Biochemist: The target is YqkB from Bacillus subtilis: MNIHVTDAAKQALQQAFDANPGKKAQLRYDAEGCGCAVSGVPTIWLAEELTGQCEQLETNGIPLYIQSSQKVFFDDQMTIDYNEKAKTLALKSPAEMLSPRMSILVK

The starting antibody Fv, numbered sequentially along each chain, is: VH: QVQLVQSGAEVKKPGASVKVSCKASGYTGINYFVNWMRQAPGQGLEWMGWIFLLDGATTYADKFQGRVTFTLDTSISTAYMELSRLRSDDTAVYYCARQTIGPLGKLKYWGQGTLVTVSS VL: DVVMTQSPLSLPVTLGQPASISCRSSQSLLNSNGFNLVHWYLQKPGQSPQLLIYLAEFRDSGVPDRFSGSGSGTDFTLKISRVEAEDVGVYYCMQSYQDPFTFGQGTKLEIK

A model of the two together, with the target as the first chain:
Amino acid sequence: MNIHVTDAAKQALQQAFDANPGKKAQLRYDAEGCGCAVSGVPTIWLAEELTGQCEQLETNGIPLYIQSSQKVFFDDQMTIDYNEKAKTLALKSPAEMLSPRMSILVK
Amino acid sequence: QVQLVQSGAEVKKPGASVKVSCKASGYTGINYFVNWMRQAPGQGLEWMGWIFLLDGATTYADKFQGRVTFTLDTSISTAYMELSRLRSDDTAVYYCARQTIGPLGKLKYWGQGTLVTVSS
Amino acid sequence: DVVMTQSPLSLPVTLGQPASISCRSSQSLLNSNGFNLVHWYLQKPGQSPQLLIYLAEFRDSGVPDRFSGSGSGTDFTLKISRVEAEDVGVYYCMQSYQDPFTFGQGTKLEIK
């Protein structure tokens, strides 16, 4: 699983890392709401500890982790982009947008 | 680049069954749901349910429960919808559409549609 | 089931003029992540539906910027700033908040 992080997205992530020293970034499928499996969203979690079986993702210089069991919710190839107007991250696959607004949540 | 190609039009008698195929091609590097919809002539769209590619789990709209079955043949990237005990009001164009997990039910890629005509 | 009600059902528009289509749901479609689970499709004559707007406000790639979506909760709007001949067809809103997914009745847009 490979993730390309655009320059603007790297800047946004680095700002979040600088504001949260000692925390690790994890890509997650965050399921909640109506109890439907299709209601989850991609999210970046910043937390002091990685719990469960996590692995480091192949990126272009951004340290990012995933739980192995969550890989099934994501593409083998993805891009983390930044929406300048919305001031948010976005997650893309080659075929379509996976999240037009991807939050960074501090845990 | 993602393309969904459905099987051809069918004519059936009341009481018969129909099985429509939906073959995916192009980029398939992610798990997704195949949703099924239908559209009676001159009418709107009606959702029938979905099947998840990863494990074959299904959801059927209550209206079709007991009459519809979704299946997969992952070796040929094909989903199937079988509707049994056909009635004349099952005459419709049937569509498959791909739903990826992240976009909360958005349906970007649709098959071309399959006309099923039920007449005596 | 969530009922999706579109207005108007028939929309004759002069070429180059704006158009607006309303969609109302019988319950809130705003989820806990701040997304409205409503999507807009155009079905051109003789074609499959094509996605225009997803999650109420986001344009799908390749959709012209004259299309925009807005709204929250129960009240949603699709706008076309300047209608072109290729915009003719039936417009549907669809909710994906809960099973079964449901569509509005459709709005037939035509050039007068």

All structures and binding effects here are computed predictions, not experimental measurements.

What does heavy-chain Q99I/P103M do?

Structural biologist: Gln99 grazes target Val38, and Pro103 brushes target Glu96, Met97 and Leu98. Predicted binding is essentially unchanged, so the start remains the current lead. Ile99 rests against target Val38 and Met103 against Met97, Leu98 and Pro100, but the extra packing brings no evident benefit.

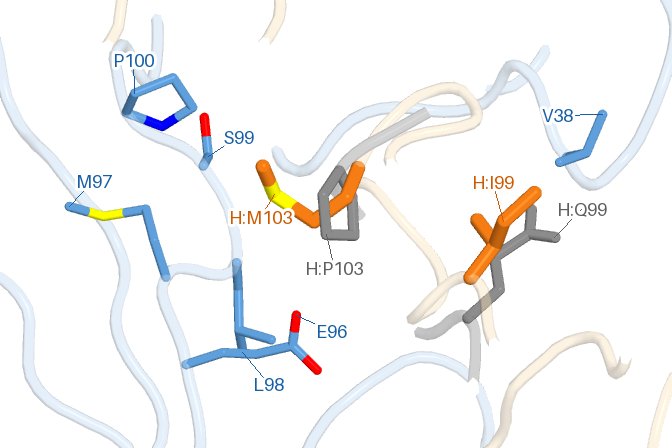
Heavy-chain Q99I/P103M, with old side chains gray, new ones orange, and target Val38 and Glu96 through Pro100 blue. Only one of the repeated predictions is pictured each time, with dashes for its possible hydrogen bonds; the discussion ignores those that don't recur across predictions.

Biochemist: And heavy-chain I30T/K106Q?

Structural biologist: Ile30 contacts target Phe74, Asp75 and Leu98, while Lys106 forms a salt bridge with target Glu96 and hydrogen-bonds to the Met97 backbone. Predicted affinity decreases. The pose shifts and both replacements make little contact, so lost packing, lost charge pairing or both could be responsible.

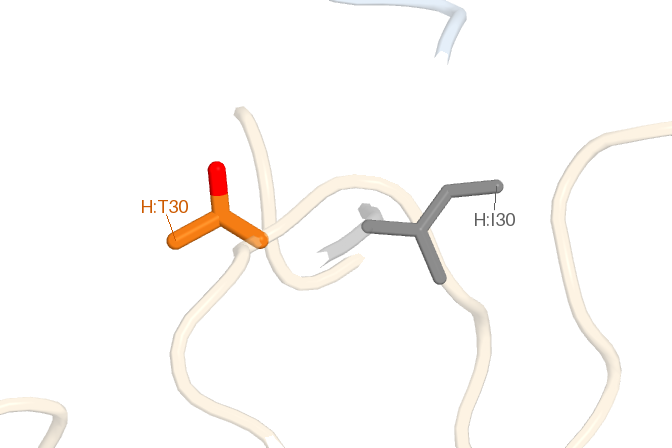
Heavy-chain I30T, with the old binder overlaid on the new pose.

Biochemist: What about heavy-chain F33W with light-chain F35Q?

Structural biologist: Phe33 touches target Val38, and Phe35 lies against target Val41, Pro100 and Arg101. This design scores far below the current lead. In a shifted pose, Trp33 also reaches target Phe73, while Gln35 trades packing on target Pro100 and Arg101 for hydrogen bonds. Those may substitute poorly for an aromatic face, though neither edit is isolated.

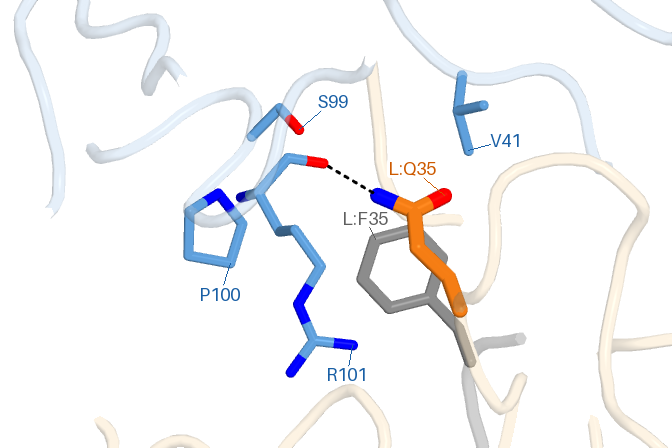
Light-chain F35Q with target Val41, Ser99, Pro100 and Arg101.

Biochemist: How does heavy-chain G29H/K106N fare?

Structural biologist: Gly29 skims the target loop around Asp75, and Lys106 pairs with target Glu96. Predicted binding is reduced. The pose moves and His29 meets target Asp76, but Asn106 has no lasting contact. The missing salt bridge is again a plausible cost.

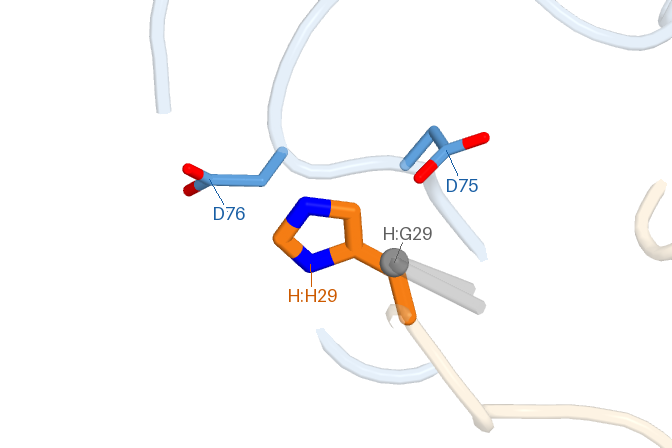
Heavy-chain G29H with target Asp75 and Asp76.

Biochemist: And heavy-chain T100H/I101V?

Structural biologist: In CDR-H3, Thr100 hydrogen-bonds to target Glu96, and Ile101 contacts target Tyr29 and Phe73. Predicted affinity increases, making this the current lead. His100 bonds to target Asp75 and leans on Leu98. Val101 keeps both aromatic neighbours and adds a backbone hydrogen bond to target Tyr29. Together, the edits may seat the loop better.

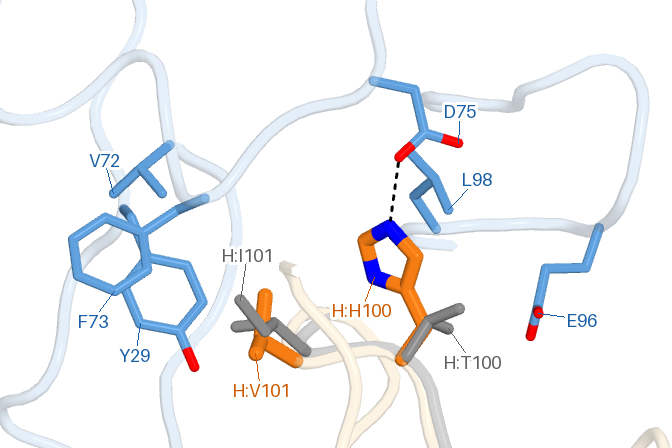
Heavy-chain T100H/I101V with target Tyr29, Phe73, Asp75, Glu96 and Leu98.

Biochemist: What happens with heavy-chain K108H and light-chain F35Q?

Structural biologist: Lys108 hardly reaches target Ala95 and Glu96, whereas Phe35 covers target Val41, Pro100 and Arg101. Predicted binding is greatly reduced. His108 meets target Glu96, but Gln35 only grazes Val41. Two large losses sharing F35Q suggest that the ring matters.

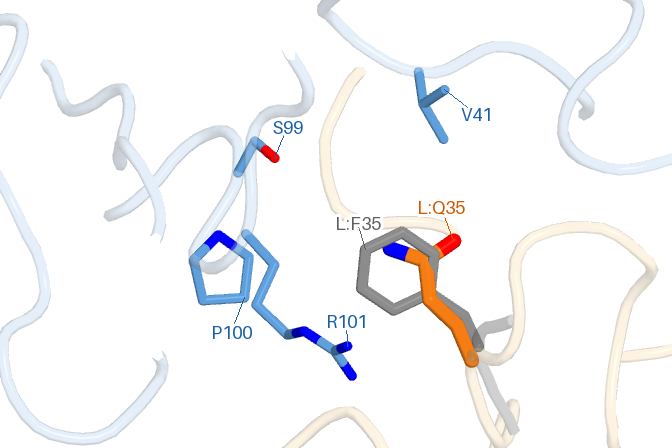
Light-chain F35Q beside target Val41 and Ser99 through Arg101.

Biochemist: And light-chain N31A/Y97F?

Structural biologist: Asn31 has no stable target partner, and Tyr97 bonds backbone to backbone with target Gly35. The design scores about level with the current lead and is not kept. Both new residues touch target Cys34, and the backbone bond moves to Cys36, apparently an even exchange.

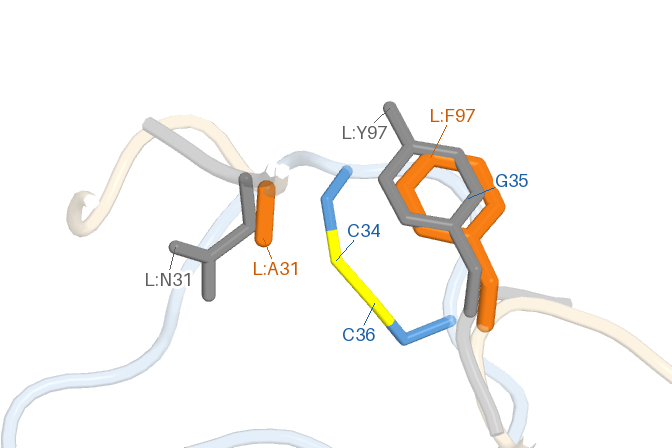
Light-chain N31A/Y97F with target Cys34, Gly35 and Cys36.

Biochemist: What does heavy-chain V101I/K106R do?

Structural biologist: Val101 contacts target Tyr29 and Phe73, and Lys106 pairs with target Glu96. Predicted affinity decreases. Arg106 preserves the salt bridge, but the pose shifts and Ile101 loses both packing and hydrogen bonding to target Tyr29. Extra bulk at either position may unsettle the loop.

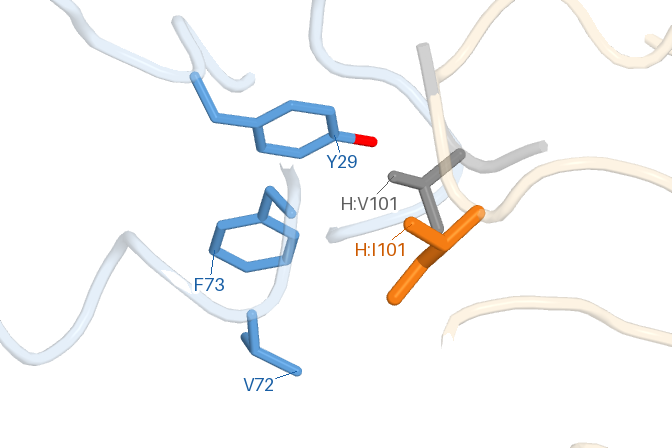
Heavy-chain V101I with target Tyr29, Val72 and Phe73.

Biochemist: How about heavy-chain G102W/L104D/Y109V?

Structural biologist: Gly102 sits loosely by target Tyr29, Pro42 and Leu98. Leu104 touches target Val41, and Tyr109 contacts target Ala95 and bonds to its backbone. Predicted affinity decreases sharply. Trp102 packs extensively in an altered pose, while Asp104 and Val109 nearly lose contact. A charge beside nonpolar surface, the lost tyrosine and tryptophan's bulk could each contribute.

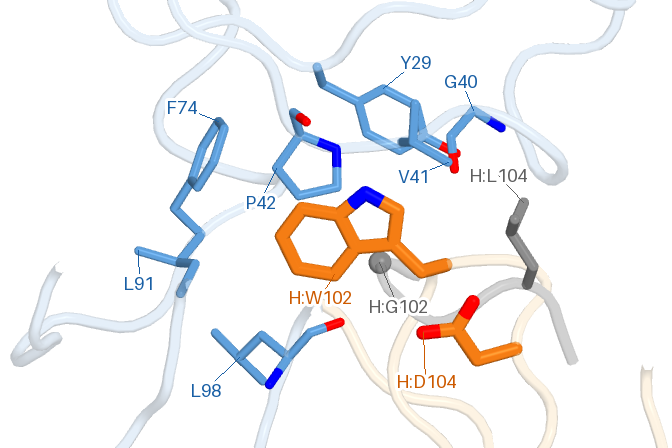
Heavy-chain G102W/L104D with target Tyr29, Val41, Pro42, Phe74, Leu91 and Leu98.

Biochemist: And heavy-chain P103T with light-chain N31A/F58Y?

Structural biologist: Pro103 brushes the target strand from Glu96 to Leu98, Asn31 lacks a steady partner, and Phe58 lies on target Pro100. Predicted binding is greatly improved, and this becomes the current lead. Thr103 packs against target Leu98 and Ala31 against Cys34, while Tyr58 retains Pro100. Light-chain Leu37 and Tyr97 also gain packing on target Cys36. A closer fit at both strand and loop may explain it, but no single edit can take the credit.

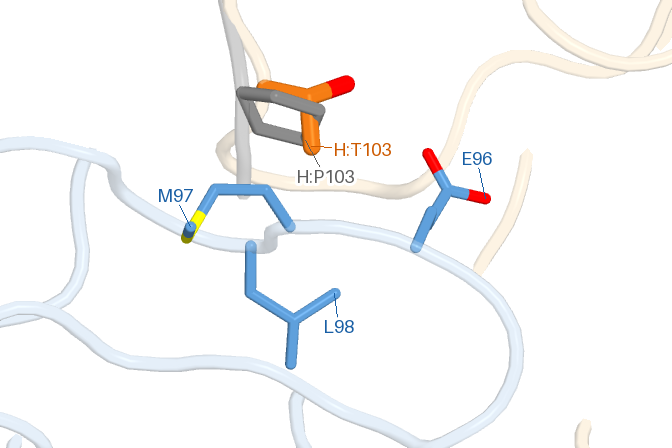
Heavy-chain P103T with target Glu96, Met97 and Leu98.

Biochemist: What about heavy-chain N31W/H100Y?

Structural biologist: This Asn31 touches target Phe73 and hydrogen-bonds to Asp75 and the Phe74 backbone. His100 also bonds to target Asp75 and contacts Leu98. The design scores below the current lead. Both new rings pack and bond to the target backbone, but neither hydrogen-bonds to Asp75, which probably leaves that carboxylate less well satisfied.

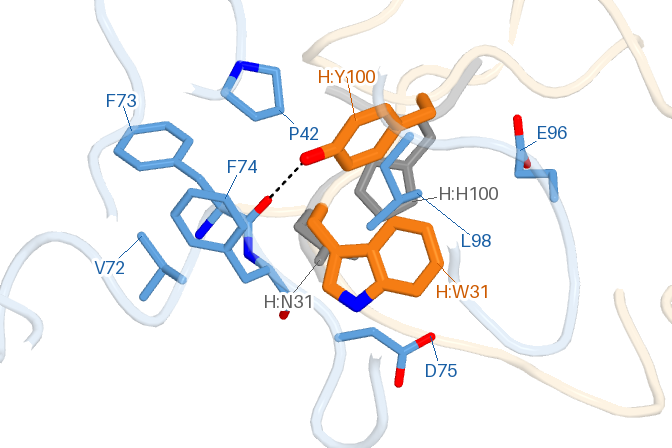
Heavy-chain N31W/H100Y with target Phe73, Phe74, Asp75 and Leu98.

Biochemist: And light-chain S32F/S96Y?

Structural biologist: Ser32 hydrogen-bonds to the backbone of target Gly33, and Ser96 just reaches target Val38. Predicted binding is strongly reduced. Tyr96 packs against that valine, but Phe32 loses the hydrogen bond. Heavy-chain Tyr27 and Arg98 also lose their respective links to target Asp75 and Glu96, suggesting that the added bulk disturbs the wider interface.

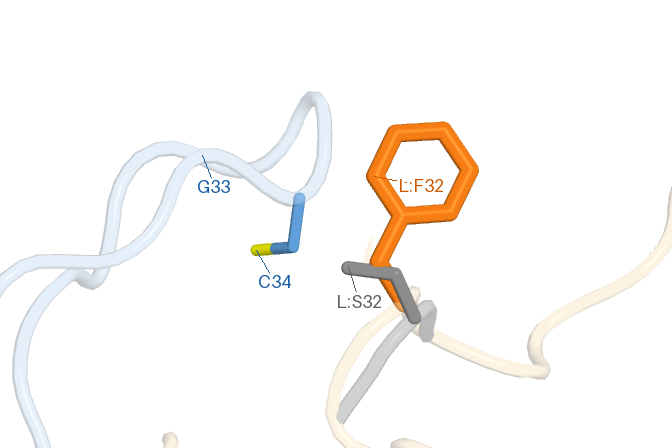
Light-chain S32F with target Gly33 and Cys34.

Biochemist: How does heavy-chain L104I/K108S with light-chain D99E fare?

Structural biologist: Leu104 contacts target Val38 and Val41, Lys108 rests on target Glu96, and Asp99 skims target Ala37. This scores far below the current lead. Ser108 hydrogen-bonds to target Glu96, but Ile104 makes only glancing contact and Glu99 none that persists. Isoleucine's earlier branching may fit the valines poorly, although the other edits could share the blame.

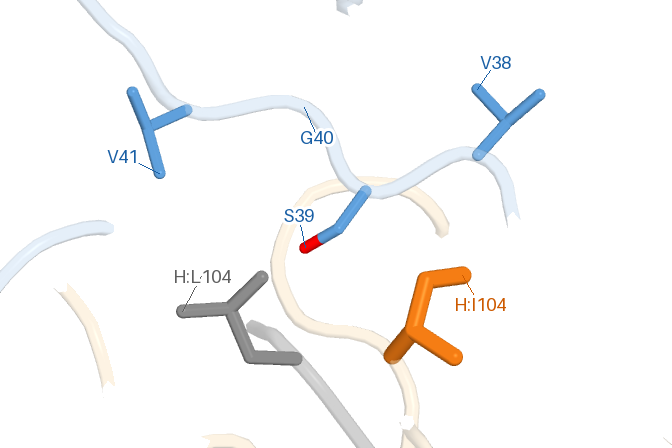
Heavy-chain L104I with target Val38 through Val41.

Biochemist: And heavy-chain F33Y/G102L?

Structural biologist: Phe33 now has no consistent target contact, and Gly102 only skirts the nonpolar patch around target Pro42. Predicted affinity increases slightly, so both edits are kept. Tyr33 remains unengaged, while Leu102 nestles against target Tyr29, Pro42, Phe74 and Leu98. That packing is the likelier explanation, though it is not tested alone.

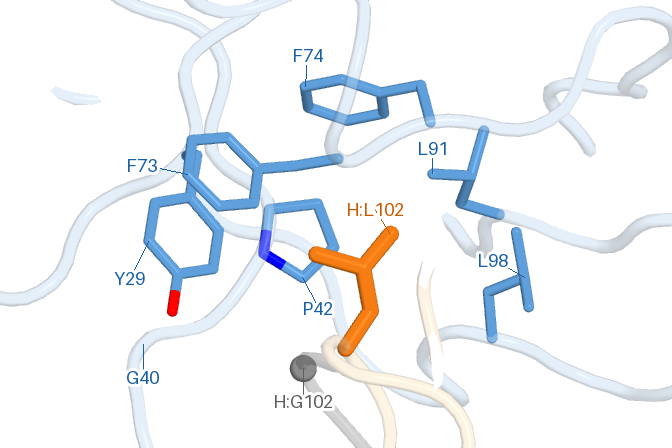
Heavy-chain G102L with target Tyr29, Pro42, Phe74 and Leu98.

Biochemist: Which design ranks highest overall?

Structural biologist: That one, carrying heavy-chain F33Y/T100H/I101V/G102L/P103T and light-chain N31A/F58Y. It scores far above the start, with a confidently modelled interface: VH: QVQLVQSGAEVKKPGASVKVSCKASGYTGINYYVNWMRQAPGQGLEWMGWIFLLDGATTYADKFQGRVTFTLDTSISTAYMELSRLRSDDTAVYYCARQHVLTLGKLKYWGQGTLVTVSS VL: DVVMTQSPLSLPVTLGQPASISCRSSQSLLASNGFNLVHWYLQKPGQSPQLLIYLAEYRDSGVPDRFSGSGSGTDFTLKISRVEAEDVGVYYCMQSYQDPFTFGQGTKLEIK

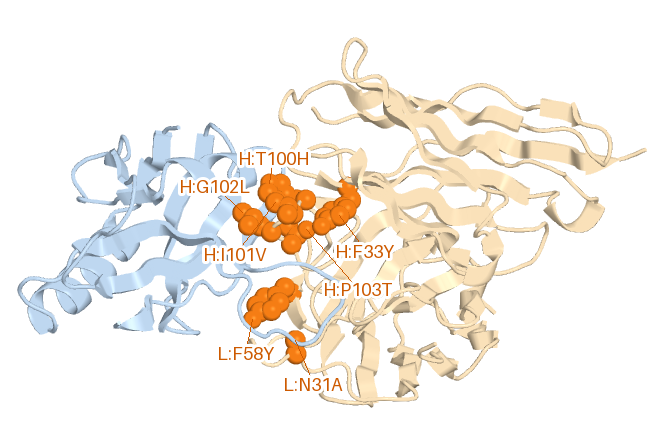
The final complex, with the target pale blue, the binder pale orange and side chains differing from the start as orange spheres.

Biochemist: What does this target want from a binder?

Structural biologist: The predictions favor moderately sized heavy-chain residues on its nonpolar surface: Val101 and Leu102 around target Tyr29, Thr103 on target Leu98, and Leu104 across target Val38 and Val41. They also favor polar partners for its acids, with heavy-chain Asn31 and His100 bonding to target Asp75, and heavy-chain Lys106 pairing with target Glu96. The preferred light-chain pattern is aromatic Phe35 and Tyr58 against target Pro100, with small Ala31 and Ser32 beside the target's Gly33 loop.

Because the edits come in groups, the cautions are inferences. The predictions disfavor designs that neutralize heavy-chain Lys106, replace heavy-chain Leu104 or light-chain Phe35, or exchange those hydrogen bonds to target Asp75 and Gly33 for bulky rings.